Mutating a minibinder against a VapC ribonuclease

The target is the VapC toxin family PIN domain ribonuclease from Candidatus Verstraetearchaeota archaeon.

Target sequence: MRRVVVDSSVIVKWAIPEDFSENAVKILRDMGLGVVSLYAPTLALSEVSNVLWKYVLKGFLTSDQAKKAIDLISSIDVSYVKEDWRQLEDALAIALDESISVYDALYVVLAKELNAELVTADEKLYQYAKKRVNAFFISSYR

Starting binder sequence: SEELFDKFKLVAMIAEFIEFLRESIAETIKKIADDDDDDDDDDIEKLEKQLKRLEKLIKKYKKAAKELKEAYKKQQ

Folding the sequences together gives this model.
């Protein structure tokens, strides 16, 4: 069974139709069939919520639609991994070395520790992550 | 197993939610069309393109749900 780390850009696409949602459906199908197991840091929970909040502010969703989206997303079998200080030390080192945020580096650290693929729809994260882990932009998820 | 059935139901529920979002967009198009504003044609075209995209996505979710349901039946 392949281990796959996903970020908030992938997670949101399961409930909110946008670019690459069709690719995100395949990831969800594969998880349902037991082909992959899905992981994310607990940071992703806050990030998903913040994206939905922005969508309500922009008029793309109503408040009720955003609440339903969170409910659906919370039902998806993703293992949310609580970070510890050792992981954060590693993330800080990567962030300083690559001039990226600690938040982005945490996804890379988790993928490394799990020996997992990292799948993202964030081009910026993909470009940094592919230097260090087995990373794919979501359109290349097979 | 019960786990596989639960995943089928989840994917089916997501498909239903996407259908609800599609209906919301269709209602918006109707409201714009009733407004008698010539500038509405560009907005309607963008929203109709979005509806077509949502129809494709709904089909993919329904296909995924069907595959999970068939896998569940094989375990029976």
């Amino acid at each position: 069974m392949r281990r796959v780390v996903v970020d908030s850009s992938v997670i949101v696409k399961w409930a909110i139709p946008e670019d690459f949602s069709e690719n995100a459906v395949k990831i969800l199908r594969d998880m349902g069939l037991g082909v992959v197991s899905l992981y994310a840091p607990t940071l992703a929970l806050s990030e998903v919520s913040n994206v939905l909040w922005k969508y309500v502010l922009k008029g793309f969703l109503t408040s009720d639609q955003a609440k339903k989206a969170i409910d659906l997303i919370s039902s998806i079998d993703v293992s949310y991994v609580k970070e510890d200080w050792r992981q954060l030390e590693d993330a800080l080192a990567i962030a300083l070395d690559e001039s990226i945020s600690v938040y982005d580096a945490l996804y890379v650290v988790l993928a490394k520790e799990l020996n997992a693929e990292l799948v993202t729809a964030d081009e910026k994260l993909y470009q940094y992550a592919k230097k260090r882990v087995n990373a794919f932009f979501i359109s290349s998820y097979r | 197993s019960e786990e596989l059935f639960d995943k089928f139901k989840l994917v089916a529920m997501i498909a239903e939610f996407i259908e609800f979002l599609r209906e919301s967009i269709a209602e918006t198009i109707k409201k714009i069309a009733d407004d008698d504003d010539d500038d509405d044609d560009d907005d309607i075209e963008k929203l109709e393109k979005q509806l077509k995209r949502l129809e494709k996505l709904i089909k993919k979710y329904k296909k995924a749900a069907k595959e999970l349901k068939e896998a569940y039946k094989k375990q029976q």

All structures and binding changes here are computed predictions, and none was checked by measurement.

1. The first variant combines Leu21→Val, Ile25→Thr and Tyr61→Thr. The binder's Leu21 lies against target Pro17 and Gln65, Ile25 has no regular partner, and Tyr61 touches target Val25 and hydrogen-bonds to the Trp14 backbone. Introduced together, these are a predicted setback for binding. No reliable pose emerges; the shorter side chains may fall short of the target.

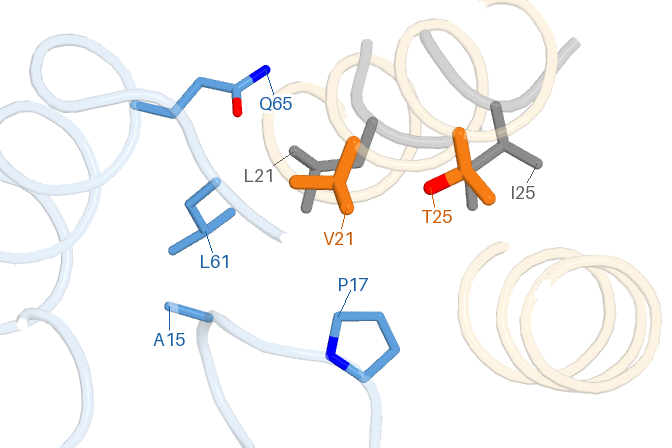
Leu21→Val and Ile25→Thr near target Pro17 and Gln65, with old side chains gray, new ones orange and target residues blue. These views use one predicted model apiece and draw its polar contacts as dashes; only those that persist from model to model count as bonds in the text.

2. Lys60→Trp and Ala64→Tyr alter the binder's second helix where it meets target Glu22 and Arg29, respectively. Here's what they do in the model: they lower affinity. The binder's placement becomes uncertain, perhaps because two large rings crowd this charged surface.

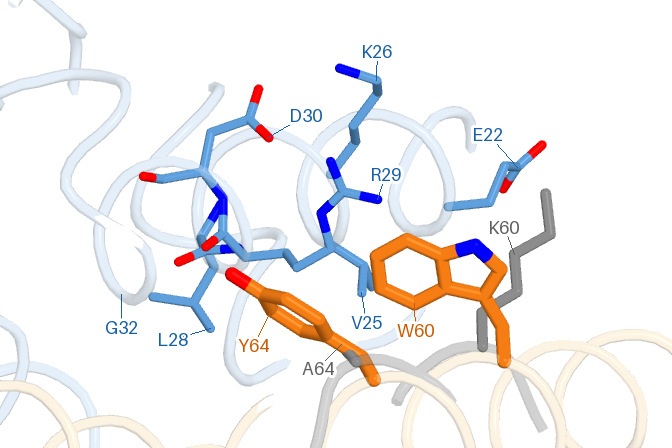
Ala64→Tyr and Lys60→Trp, laid onto the earlier pose, near target Glu22 and Arg29.

3. Next come Glu3→Leu, Leu54→Glu and Leu68→Ser. Glu3 makes no lasting contact, while Leu54 rests on target Pro17 and Leu68 on target Gly32 and Leu33. When introduced, these are predicted to impair binding. There is no dependable pose, but making two nonpolar contact residues polar is a plausible cause.

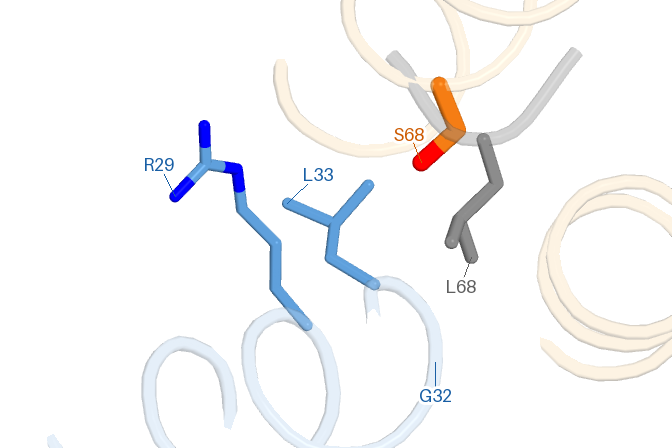
Leu68→Ser beside target Arg29, Gly32 and Leu33.

4. Ala64→Val and Leu68→Met change neighboring turns of the second helix, facing target Arg29 and the Gly32–Leu33 pair, respectively. Together they are a large predicted improvement, and this becomes the best design so far. Val64 keeps the Arg29 contact, and Met68 now lies across Arg29 and Gly32. The pair probably fits the arginine's hydrocarbon stem more snugly, though neither mutation can be credited alone.

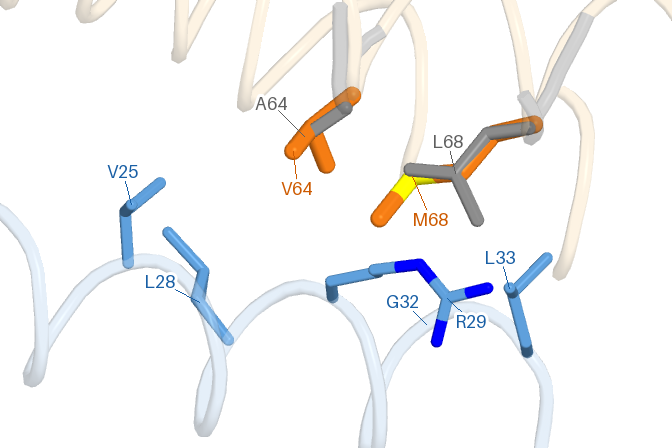
Leu68→Met and Ala64→Val near target Arg29 and Gly32.

5. Val11→Ala and Phe17→Tyr are in the binder's first helix, where Val11 touches target Leu28 and Phe17 sits among target Gln65, Lys68, Ala69 and Leu72. The computed effect is a sharp drop in affinity. Tyr17 gains a hydrogen bond to the Gln65 backbone, but Ala11 loses Leu28. The new bond may not repay the lost packing or the cost of burying a hydroxyl.

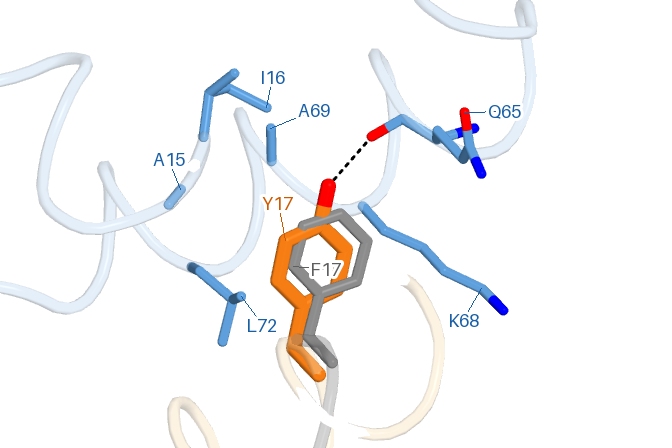
Phe17→Tyr among target Gln65, Lys68, Ala69 and Leu72.

6. Lys60→Glu comes with the reversions Val64→Ala and Met68→Leu. Lys60 contacts target Glu22 and Val25, Val64 meets Arg29, and Met68 meets Arg29 and Gly32. This variant is predicted to impair binding severely. The pose changes: Glu60 forms a salt bridge with Arg29, while positions 64 and 68 lose steady contact. The ion pair seems a poor substitute for that packing.

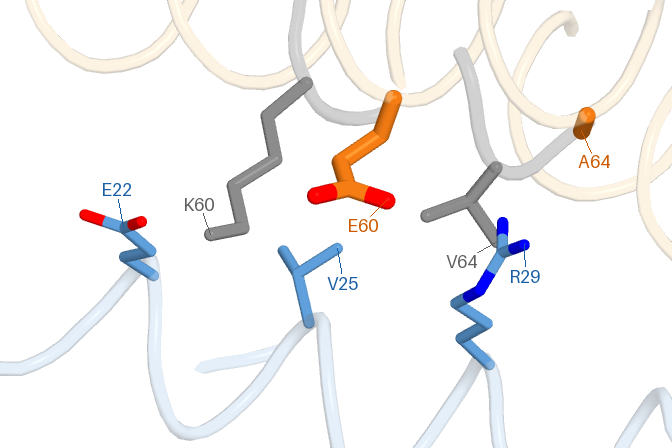
Lys60→Glu and Val64→Ala near target Glu22, Val25 and Arg29.

7. Lys7→Arg is paired with Met68→Ser. The binder's Lys7 lies along target Met31 and Gly32 and forms a salt bridge with Asp77; Met68 covers Arg29 and Gly32. The pair is a major predicted setback, leaving no trustworthy pose. Arginine preserves the charge, so I suspect the small, polar serine, although neither is tested alone.

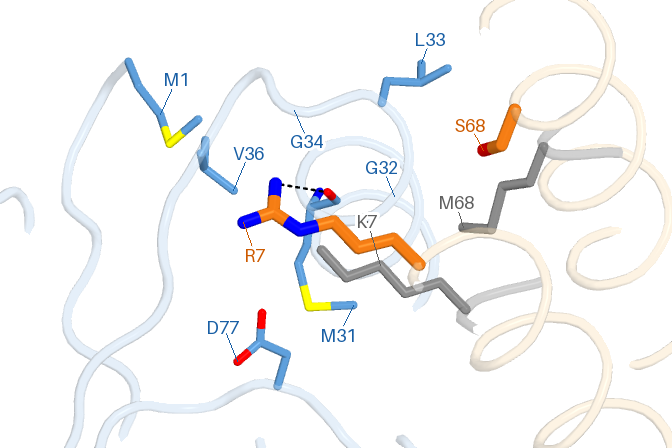
Lys7→Arg and Met68→Ser near target Met31, Gly32 and Asp77.

8. Met13→Gln and Met68→Phe replace two binder methionines, one on target Leu72 and the other on Arg29 and Gly32. Here's what they do: they greatly lower predicted affinity. Without a well-defined pose, contacts cannot tell us whether the polar amide, the rigid ring or both are responsible.

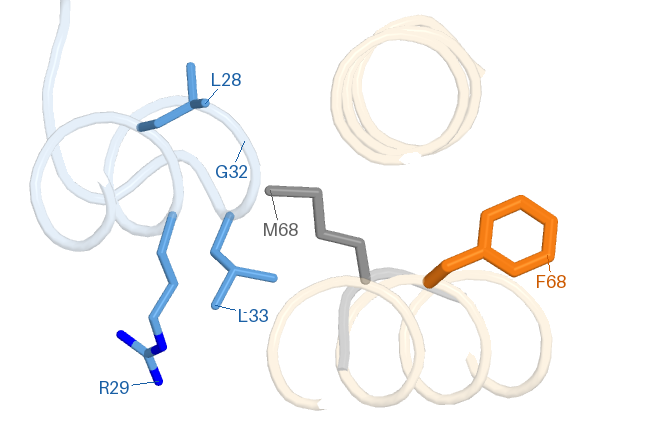
Met68→Phe, laid onto the earlier pose, near target Arg29 and Gly32.

9. Tyr61→Thr is now made alone, at the residue that touches target Val25 and hydrogen-bonds to the Trp14 backbone. It is predicted to impair binding heavily, and the binder finds no convincing position. Threonine also carries a hydroxyl, but presumably lacks the reach for that bond and the ring surface to cover Val25.

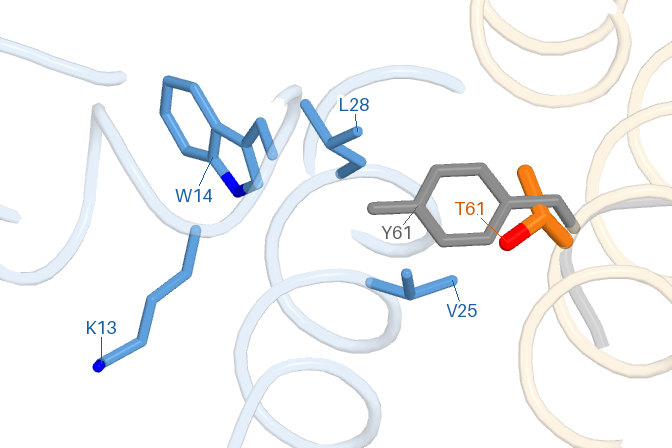
Tyr61→Thr near target Trp14 and Val25.

10. Gln50→Phe changes a second-helix residue with no consistent target contact. Introduced into this binder, it is a predicted improvement and gives the new best design so far. Phe50 settles against target Ile16, Pro17, Tyr55 and Phe60, while binder Ile18 and Leu21 move off Pro17 to Ala15 and Leu61, respectively. The ring probably helps by covering an underused hydrophobic patch.

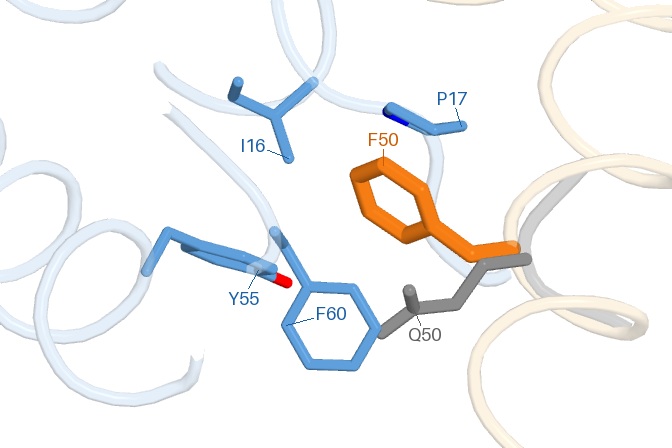
Gln50→Phe by target Ile16, Pro17, Tyr55 and Phe60, with the old binder laid onto the new pose.

11. Leu21→Phe and Phe50→Trp enlarge the residue touching target Leu61 and the one on that patch. In the model, they lower affinity. Phe21 adds target Pro17 and Gln65, but Trp50 leaves Ile16, Tyr55 and Phe60, touching Pro17 and Glu18 instead. Binder Ser24 also loses its hydrogen bond to Gln65. The two larger rings may be too much for this corner.

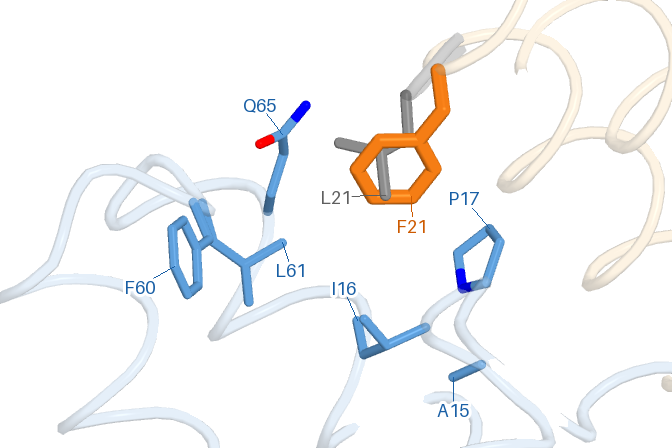
Leu21→Phe near target Pro17, Leu61 and Gln65.

12. Lys60→Glu and Val64→Ala return, this time with Met68 retained. Lys60 lies against target Glu22 and Val25, and Val64 against Val25 and Arg29. When introduced, the two are expected to weaken binding greatly. No clear pose results. Repulsion from Glu22 and thinner packing at position 64 could both contribute.

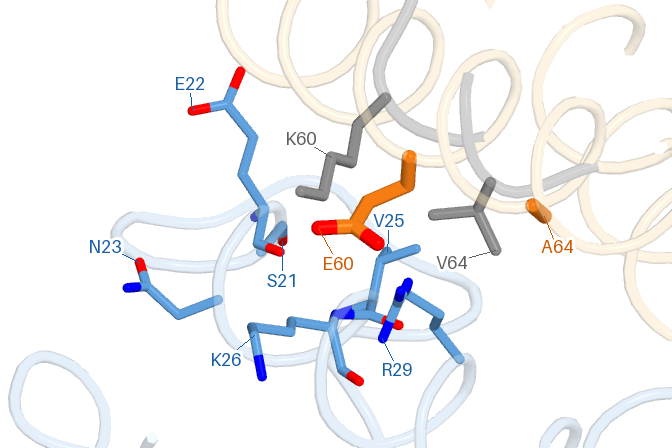
Lys60→Glu and Val64→Ala, laid onto the earlier pose, near target Glu22, Val25 and Arg29.

13. This variant carries Leu4→Trp, Ser24→Tyr and Lys56→Leu. Leu4 grazes target Gly32 and Leu33, Ser24 hydrogen-bonds to Gln65, and Lys56 just brushes Glu22. The set is a predicted setback. Trp4 finds no stable partner and Leu56 stays marginal. Tyr24 lies on target Leu61, Thr62 and Gln65 but gives up the hydrogen bond, which may matter more than the added surface.

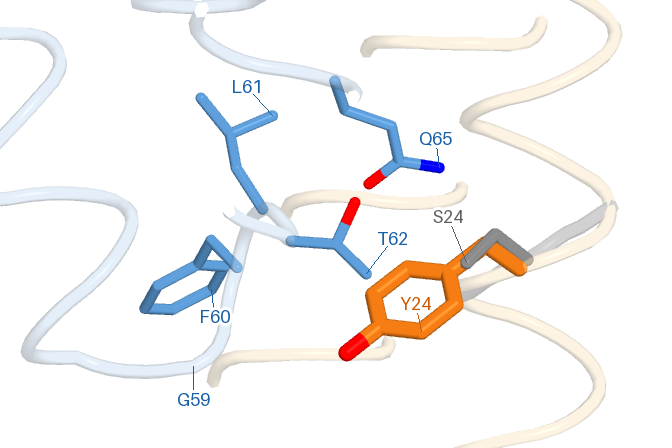
Ser24→Tyr by target Leu61, Thr62 and Gln65.

14. Leu10→Met, Ser24→Thr and Leu54→Ile are conservative mutations. Leu10 contacts target Ser75 and Ile76, Ser24 bonds to Gln65, and Leu54 rests on Pro17. Their computed effect is to lower affinity. Thr24 and Ile54 keep those partners, while Met10 trades Ser75 for Leu28. Binder Phe17 loses Gln65 and Leu21 loses Leu61, suggesting a slightly disturbed first helix.

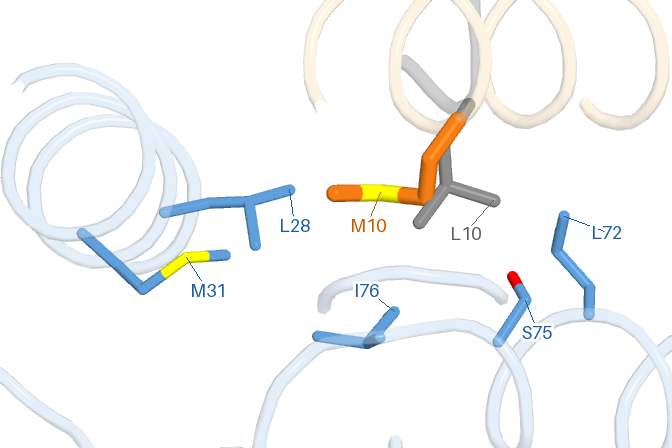
Leu10→Met near target Leu28, Ser75 and Ile76.

15. Met68→Phe is tried alone, where the methionine currently touches target Gly32 and Leu33. It is predicted to impair binding. The ring keeps both and adds Arg29, yet binder Tyr61 loses target Leu28, Val64 loses Val25 and Ile18 loses Ala15. A stiff ring may prop the helix away where flexible methionine lets it settle.

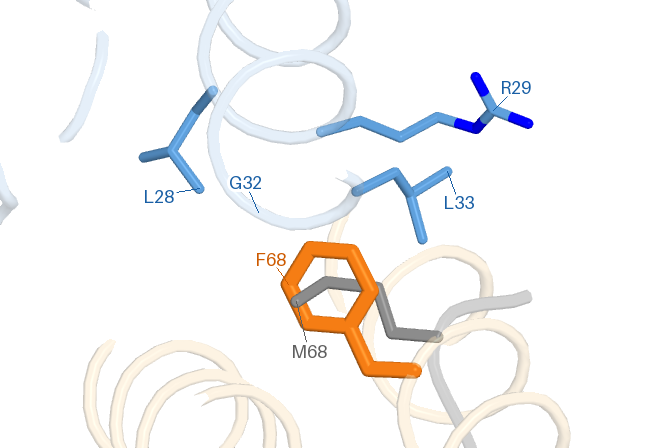
Met68→Phe against target Arg29, Gly32 and Leu33.

16. Phe17→Tyr, Phe50→Met and Tyr61→Leu change three binder aromatics. Phe17 sits in the target site around Ala69 and Leu72, Phe50 covers the Pro17 patch, and Tyr61 bonds to the Trp14 backbone while touching Val25 and Leu28. Together they are a large predicted setback, with no credible pose. Leucine cannot make that hydrogen bond, though any of the three may contribute.

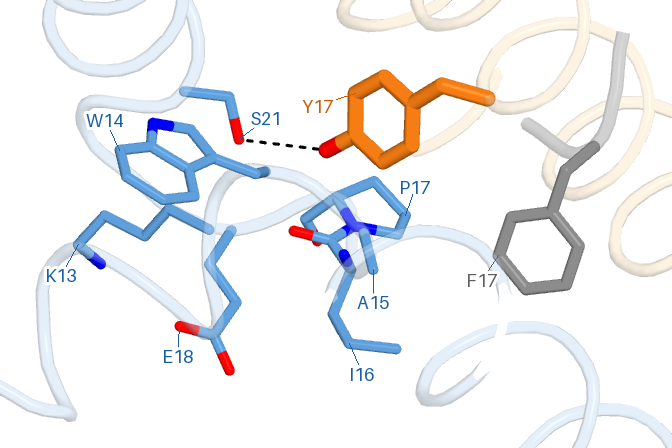
Phe17→Tyr with target Trp14, Ala15, Ile16 and Pro17.

17. Met13→Gln, Ile18→Leu and Ser24→Thr alter first-helix residues that meet target Leu72, Ala15 and Gln65, respectively. When introduced, they are predicted to improve binding, and all are kept. Thr24 retains the hydrogen bond, Gln13 and Leu18 only skim their partners, and Met68 regains Arg29. These contacts do not really explain the gain. Gln13 and Thr24 each appeared in a losing variant, a reminder that a group's outcome need not apply to each member.

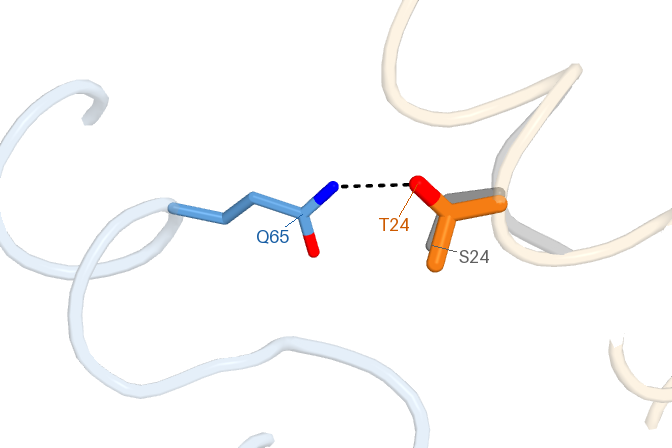
Ser24→Thr beside target Gln65.

This last variant is the best overall, and is predicted to bind far better than the start. It carries Met13→Gln, Ile18→Leu, Ser24→Thr, Gln50→Phe, Ala64→Val and Leu68→Met.

Final binder sequence: SEELFDKFKLVAQIAEFLEFLRETIAETIKKIADDDDDDDDDDIEKLEKFLKRLEKLIKKYKKVAKEMKEAYKKQQ

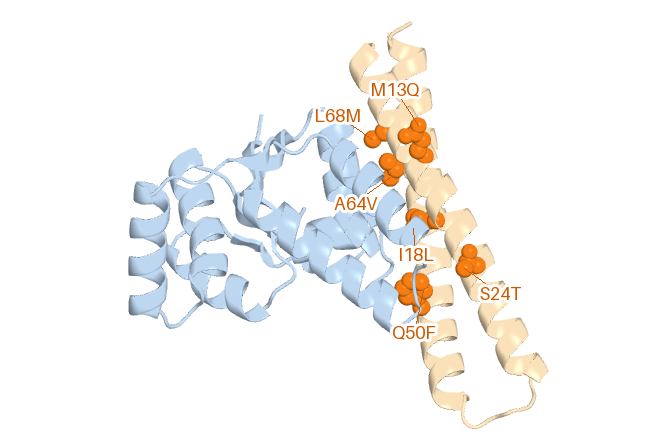
The final complex, with the target pale blue, the binder pale orange and side chains that differ from the start as orange spheres.

The predictions favor a binder with three well-placed aromatics: Phe50 on target Pro17, Tyr55 and Phe60; Tyr61 reaching the target's Trp14 backbone; and Phe17 beside target Ala69 and Leu72. Single mutations support the first two, while the evidence for Phe17 comes from combinations. Around target Arg29 and Gly32, they favor moderate nonpolar bulk, supplied by Val64 and flexible Met68. The best design also keeps binder Leu10 on target Ile76, Leu54 on Pro17, Lys7 paired with Asp77, Lys60 beside Glu22, and a small hydroxyl side chain at 24 bonded to Gln65.

They argue against shortening binder Tyr61 or putting a ring at 68 and, less directly, against serine at 68, glutamate at 60 and larger rings at 21 and 50. Extra contacts at one position repeatedly accompany weaker predicted binding, so judge each mutation by what the whole interface keeps.